The target, a head-tail joining protein from Pseudomonas: MALDFNSLLHGPVARIFGEQGQGAKALPLYTPPGGAAFEVDGVFDSAYVSLELLDGTTSSTLENTFGAALSAFQVKPVQNGMITIPRLGNTYYVRDVQPDGHGWVLLKLIKK

The starting binder, a nanobody: EVQLVESGGGLVQAGGSLRLSCVASGINVETSIMAWYRQPPGNERDWVATIPGNIPRYADSVKGRFTVSRDNAKNTLYLQMNSLEPEDTATYYCWDGLSDIWGQGTLVTVSS

Here is the predicted structure of the unmutated complex.
């Protein structure tokens, strides 16, 4: 039996640390542009990030990300797709898609 | 313009039933992510149910007692609430996840 990196690492990470594993009972949803939504569990994170600007002032921005196994998506996630987090009652647009090259993908999100 | 209008709230005895309606305009209930939330007096808004396609999802506290459904011809989302308990007392809100629009809410009071 060949070991599958996704099923050994990414599947358990999404199940344990994703929305379902964090006590949420509704899975996140991905909506492709022009397509139908489908469930995809993953790790939603929302944190303020401070950046020092070129003029020496500090700017603080809210960074929202959604990380999941790429195999959990029925179609590849793309910019302008949407992620819905029912626990929060929020929907975000995908701003950037950052695969790690090993089957995990990090979606940078913007609140609409 | 997206609008969601809830109705059907009222005063009901414990063990009773109510059906809430959410009439939508400006969106297609059939192809959207529709959900019900509730806000108990003095508390934060809680997720109740989501219907992202044909298979609804429910919070554990309402499973087996509440049923979400839709009538696509009337562009209307329903919440059938059975075996009501005083803990179900709340303002109930309809949410369209794709447009991120909320209704104004309808109050349900369950007396003991």
């Amino acid at each position: 039996m060949a070991l599958d990196f996704n099923s050994l690492l990414h599947g358990p990470v999404a199940r344990i640390f994703g929305e379902q594993g964090q006590g949420a009972k509704a899975l996140p949803l991905y909506t492709p542009p022009g397509g139908a939504a489908f469930e995809v569990d993953g790790v939603f994170d929302s944190a303020y990030v401070s950046l020092e600007l070129l003029d020496g002032t500090t700017s603080s921005t809210l960074e929202n990300t959604f990380g999941a196994a790429l195999s959990a998506f029925q179609v590849k996630p793309v910019q302008n797709g949407m992620i819905t987090i029912p626990r929060l009652g929020n929907t975000y647009y995908v701003r950037d898609v950052q695969p790690d090259g090993h089957g995990w993908v990090l979606l940078k999100l913007i609140k609409k | 313009e997206v609008q969601l209008v809830e109705s059907g709230g009222g005063l009901v005895q414990a063990g009773g039933s109510l059906r809430l309606s959410c009439v939508a305009s400006g969106i297609n209930v059939e192809t959207s992510i529709m959900a019900w939330y509730r806000q108990p007096p003095g508390n934060e808004r809680d997720w109740v149910a989501t219907i992202p396609g044909n298979i609804p999802r429910y919070a554990d506290s309402v499973k087996g007692r509440f049923t979400v459904s839709r009538d696509n011809a009337k562009n209307t989302l329903y919440l059938q609430m059975n075996s009501l308990e005083p803990e179900d007392t709340a303002t109930y809100y309809c949410w369209d996840g794709l447009s991120d629009i909320w209704g104004q809410g309808t109050l349900v009071t369950v007396s003991s």

The site combined the target's strand residues L29, T31, M82, T84 and G89 to T91 with helical P86 and loops carrying K25, A26, A37 and E39, plus the terminal lysines K111 and K112. The nanobody met it with all three binding loops (CDR1, CDR2 and CDR3) and with framework residues Y37, W47 and W102. Numbering is sequential along each chain and follows no antibody scheme.

All structures and binding outcomes here were computed, not measured. Each round was compared with the baseline, the best design up to that point.

## Round 1: W95E+D100H

In CDR3, W95 lay against the target's T84, G89 and N90, while D100 formed a salt bridge with its K111. When W95E+D100H was introduced, the predicted complex was far weaker, and the baseline stayed. No reliable pose emerged. Trading a broad aromatic surface for a charge may have hurt, but the two substitutions were not separated.

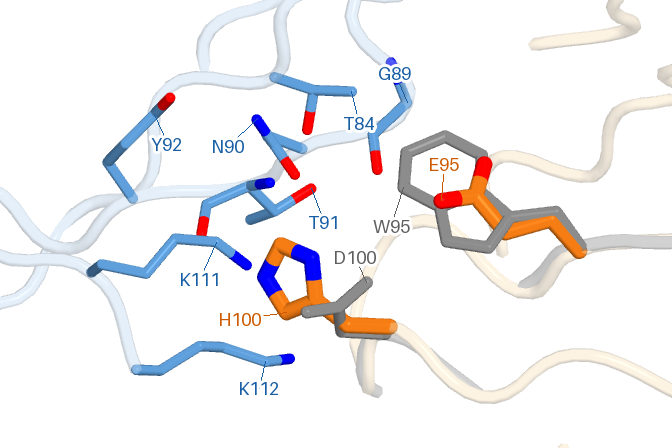
W95E+D100H laid onto the baseline pose near target T84, G89, N90 and K111, with old side chains gray, new ones orange and target residues blue. Here and below, any dashes link polar atoms that lie close in one sampled model; only those that persist from model to model count as bonds in the text.

## Round 2: T50V+R57K

In CDR2, T50 grazed target A26 and P86, and R57 made a salt bridge with target E39. The T50V+R57K variant probably bound less strongly, according to the prediction, and was dropped. V50 had no consistent contact, while K57 kept the bridge. Either lysine was an imperfect substitute for arginine, or threonine's light contacts mattered, or both.

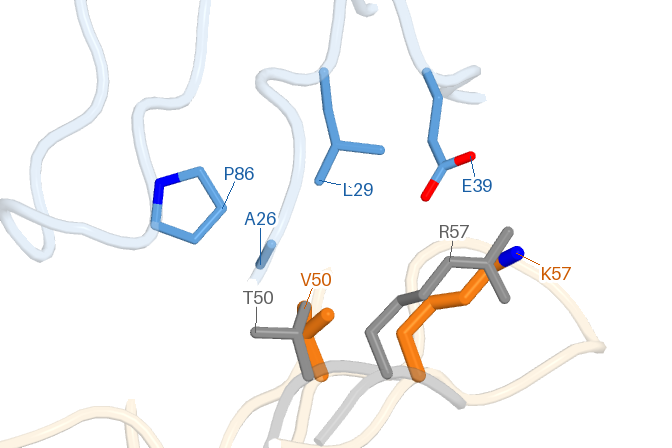
T50V+R57K with target A26, L29, E39 and P86.

## Round 3: R57E+G97D

The binder's R57 paired with target E39, and G97 in CDR3 made a backbone hydrogen bond to target T91. Set against the baseline, R57E+G97D was predicted to underperform badly and was discarded. The variant could not be placed confidently. Repulsion from E39 and crowding near T91 were both plausible causes.

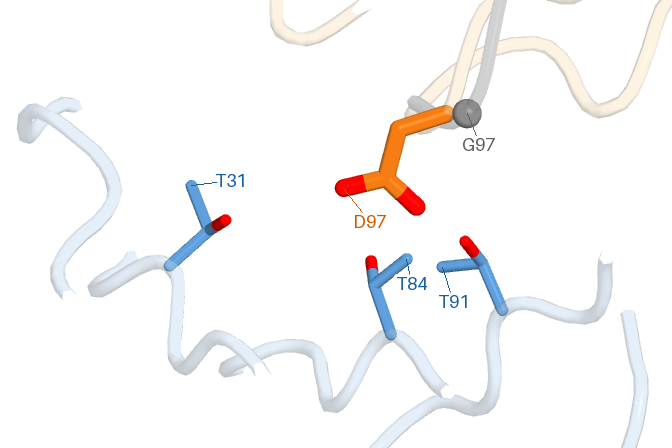
G97D laid onto the baseline pose near target T31, T84 and T91.

## Round 4: Y58I+D100E

Y58 in CDR2 only brushed target K25, while the binder's D100 paired with target K111. On evaluation, Y58I+D100E was predicted to bind more strongly, and it became the baseline.

I58 made no lasting contact. E100 kept the salt bridge, rested against target T91 and hydrogen-bonded to its backbone. Glutamate's extra reach may have helped, although Y58I could also have contributed.

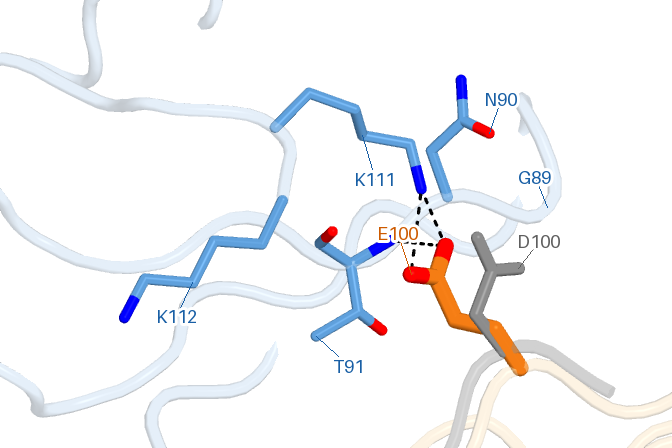
D100E with target T91, K111 and K112.

## Round 5: G97N

The binder's G97, whose backbone bonded to target T91, became asparagine. Frankly, the G97N mutant looked like a large step backward in predicted binding, and it was rejected. There was no trustworthy pose to inspect. Since glycine has no side chain, it probably allowed a close approach or backbone shape that asparagine could not match.

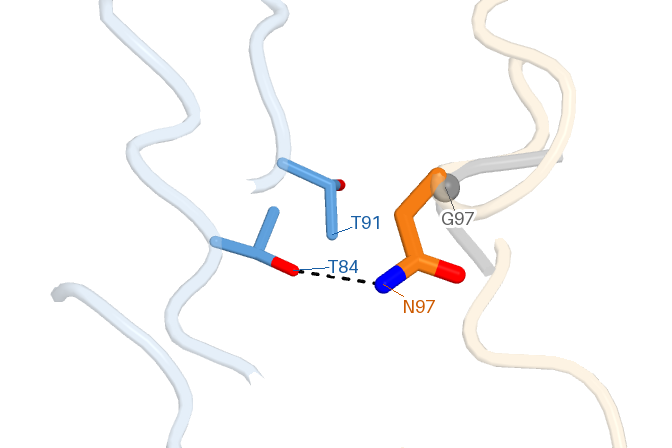
G97N with target T84 and T91.

## Round 6: W95H+G97D

The binder's W95 covered target T84, G89 and N90, beside the bond from its G97 to target T91. The W95H+G97D form was predicted to grip the target far less tightly and was set aside. Its placement was uncertain. Histidine offers less surface than tryptophan, but round 5 suggested that losing glycine could have been enough.

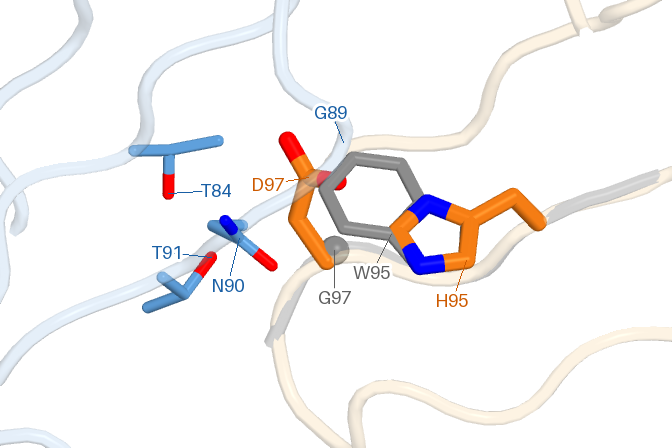
W95H+G97D laid onto the baseline pose near target T84, G89, N90 and T91.

## Round 7: E100V

E100 in CDR3 touched target T91, bonded to its backbone and paired with target K111. When E100V was introduced, the modelled complex was tighter, and valine joined the baseline.

V100 gave up those contacts and settled against target K112. Lysine has a long hydrocarbon stem beneath its charge, which may have suited valine. Exposed salt bridges can also be worth little, because both partners already interact well with water.

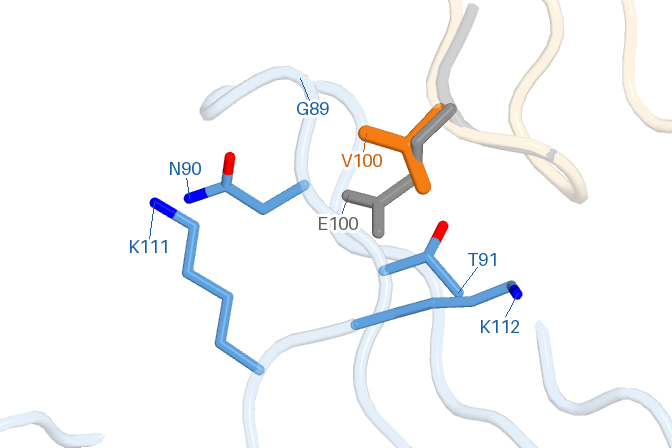
E100V with target T91, K111 and K112.

## Round 8: P52S+V100I

P52 in CDR2 rested on target L29, and the binder's V100 on target K112. The P52S+V100I variant was expected to bind much less strongly and was not kept.

S52 only skimmed target L29 and A37. I100 touched target T91 and K112, but the binder's L98 lost its contact with target T31. A polar serine beside leucine, or a CDR3 nudged by isoleucine, could have been responsible.

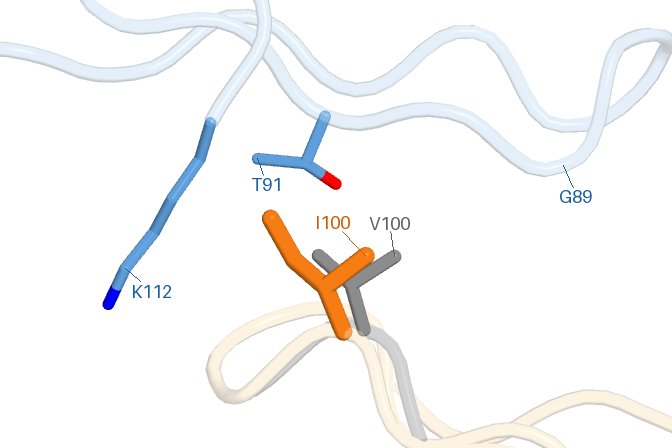
V100I with target G89, T91 and K112.

## Round 9: R57F+G97V

The binder's R57 and G97 held target E39 and T91, respectively. In predicted binding, R57F+G97V fell far short of the baseline, which stood. The nanobody sat differently, with F57 on target I16 and V97 on target V13 and W104. These hydrophobic contacts apparently did not make up for the original arrangement.

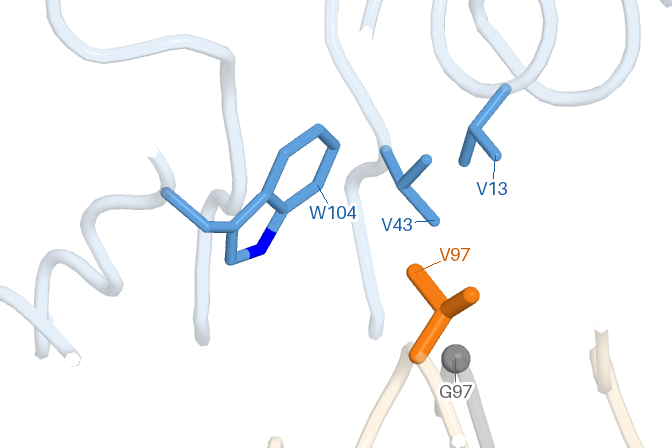
G97V near target V13, V43 and W104, with the baseline laid onto the variant's pose.

## Round 10: R57H

Here the binder's R57, the salt-bridge partner of target E39, was changed alone. Once evaluated, R57H showed far weaker computed binding and was dropped. H57 still reached E39, but through a hydrogen bond. Histidine is shorter and usually neutral, suggesting that this position benefited from arginine's reach and positive charge.

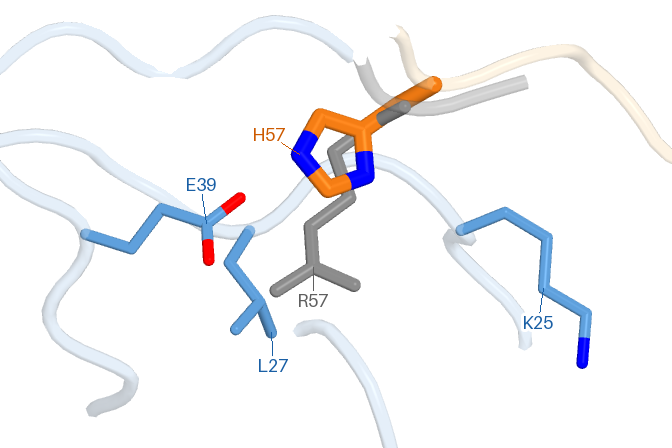
R57H with target K25, L27 and E39.

## Round 11: P52A+P56I

Of these CDR2 prolines, P52 leaned on target L29 and P56 had no regular target contact. The P52A+P56I mutant looked like an improvement in predicted binding and became the baseline.

A52 barely reached L29, and I56 still had no steady partner, but the neighboring I55 now lay against target E39. Removing prolines may have let the loop settle more favorably, though neither substitution was tested alone.

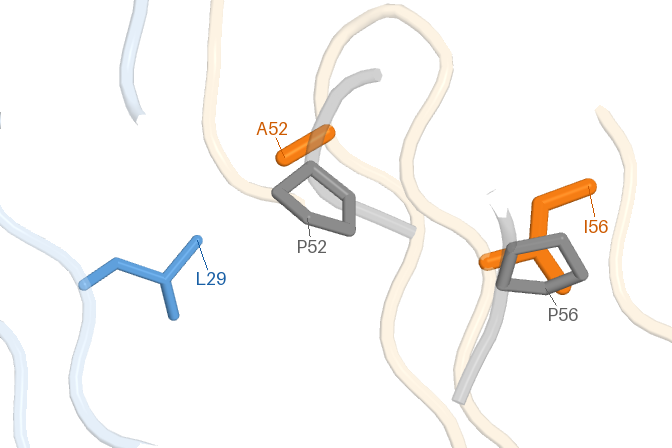
P52A+P56I with target L29.

## Round 12: R57H+G97S

The binder's R57 still paired with target E39, and its G97 still bonded to target T91. The R57H+G97S form had a much looser predicted grip and was discarded. The binding orientation changed, putting H57 on target I16 and S97 faintly against target D45, W104 and L106. Disturbing both original contacts probably cost the nanobody its placement.

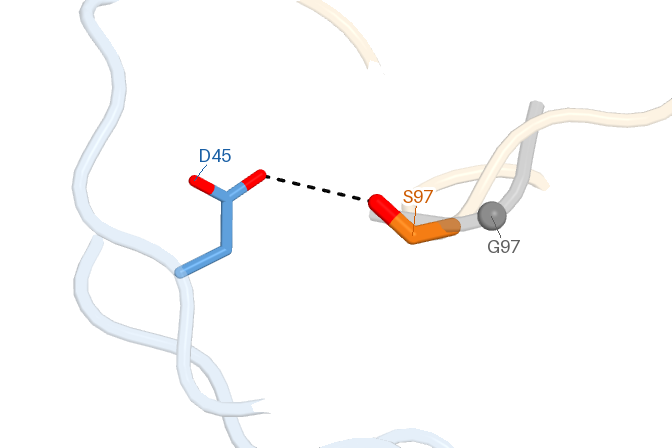
G97S near target D45, with the baseline laid onto the variant's pose.

## Round 13: I55R+L98E

I55 in CDR2 touched target E39. L98 in CDR3 sat on target M82 and made a backbone hydrogen bond to target K112. With I55R+L98E introduced, the predicted complex was far weaker, so the baseline held.

R55 formed a salt bridge with E39, and the binder's W95 gained a hydrogen bond to the backbone of target G89. E98 kept its backbone bond but lost M82. That lost hydrophobic contact may have outweighed the polar gains, though R55 could have carried its own cost.

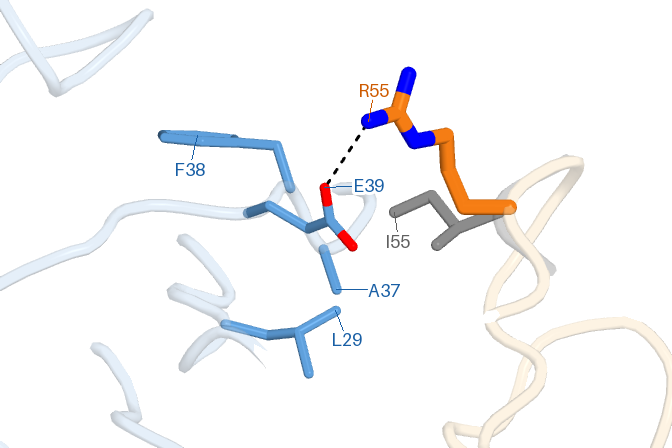
I55R with target L29, A37, F38 and E39.

## Round 14: I33Q+V100A

I33 in CDR1 nestled among target L29, A37 and T84, while the binder's V100 met target K112. The I33Q+V100A variant probably bound far less strongly, going by the model, and was rejected.

Q33 kept L29 and hydrogen-bonded to target T31 and T84, while A100 hardly reached K112. Both positions lost nonpolar packing, which the new bonds seemingly could not repay.

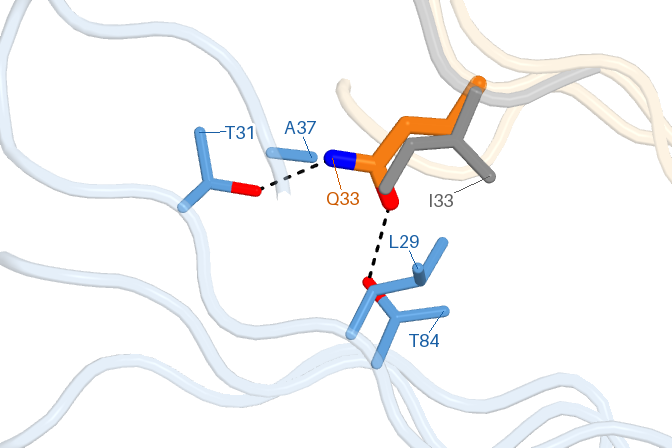
I33Q with target L29, T31, A37 and T84.

## Round 15: V100T

The binder's V100, resting on target K112, became threonine. Compared with the baseline, V100T was a near match in predicted binding, and valine stayed. T100 preserved the contact. The two side chains share a branched shape, so shape may have mattered more here than strict hydrophobicity.

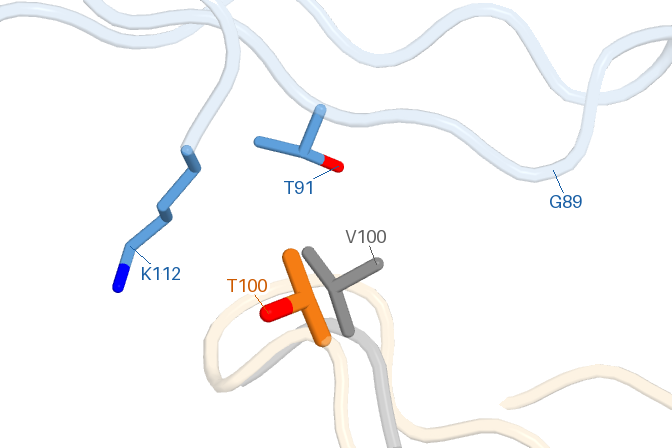
V100T with target G89, T91 and K112.

## Round 16: G97Y+V100Y

In CDR3, G97 bonded to target T91 and V100 touched target K112. Evaluation of G97Y+V100Y predicted far weaker binding, and it went no further. No dependable pose was found. Two bulky rings may have overcrowded the loop, although losing glycine might have sufficed.

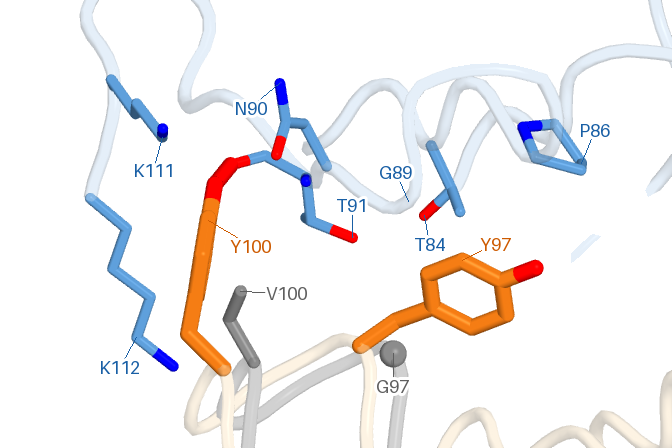
G97Y+V100Y with target T84, T91, K111 and K112.

## Round 17: L98V+S99W

The binder's L98 contacted target M82 and bonded through its backbone to target K112, which the adjacent S99 just grazed. The L98V+S99W mutant looked like a step backward in modelled binding and was dropped.

V98 kept both contacts, W99 remained marginal, and the binder's W95 gained a bond to the backbone of target G89. These contacts did not explain the decline.

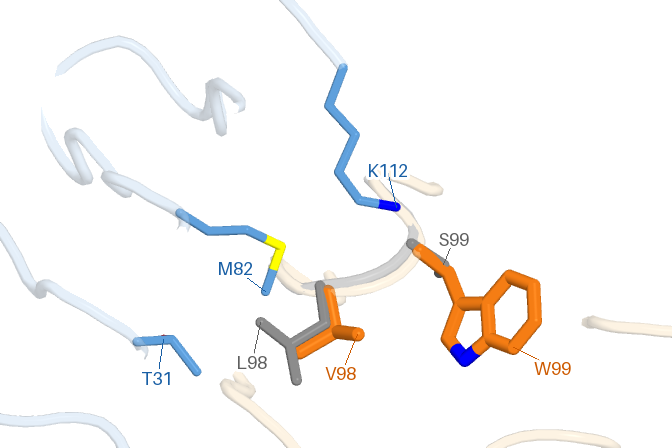
L98V+S99W with target T31, M82 and K112.

## Round 18: I55L+G97S

The binder's I55 lay against target E39, and its G97 bonded to target T91. The I55L+G97S form was computed to grip far less tightly, leaving the baseline unchanged.

L55 kept its contact, but S97 touched T91 without the backbone bond. The binder's I33 lost target T84, its V100 lost target K112, and its L98 exchanged a backbone bond to K112 for simple packing. New links ran from binder D46 to target K25 and from binder W95 to target G89. Serine may have displaced CDR3, consistent with round 5, though I55L was not ruled out.

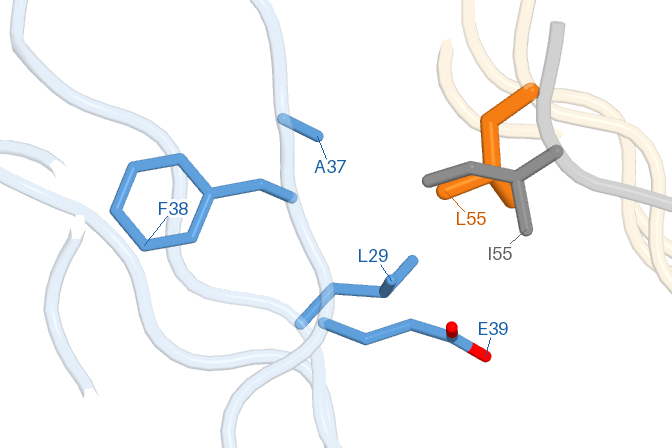
I55L with target L29, A37, F38 and E39.

## What the target wanted

The best design came from round 11 and carried P52A+P56I+Y58I+D100V. It was predicted to bind far better than the start, with a confidently modelled interface.

Its sequence: EVQLVESGGGLVQAGGSLRLSCVASGINVETSIMAWYRQPPGNERDWVATIAGNIIRIADSVKGRFTVSRDNAKNTLYLQMNSLEPEDTATYYCWDGLSVIWGQGTLVTVSS

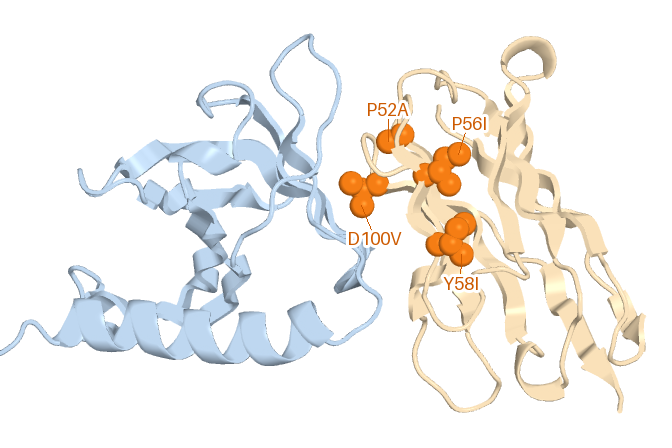
The whole final complex, with the target pale blue, the binder pale orange and side chains that differ from the start as orange spheres.

The predictions most clearly favored glycine at binder position 97, bonded through its backbone to target T91, and arginine at 57, paired with target E39. At binder position 100, they favored a compact, branched valine or threonine against target K112 over glutamate.

Hydrophobic packing surrounded these contacts: binder I33 on target L29, A37 and T84, binder W95 on target T84, G89 and N90, and binder L98 on target M82. Support for these three came only from paired substitutions. The binder's framework aromatics Y37, W47 and W102 also touched the target but were never varied. In CDR2, alanine at 52 and isoleucine at 56 were favored together, with I55 against target E39.

The predictions argued against any of the side chains tried at binder position 97 and against losing the positive charge at 57. More tentatively, they argued against trading hydrophobic packing for polar contacts, even when that added a hydrogen bond or salt bridge.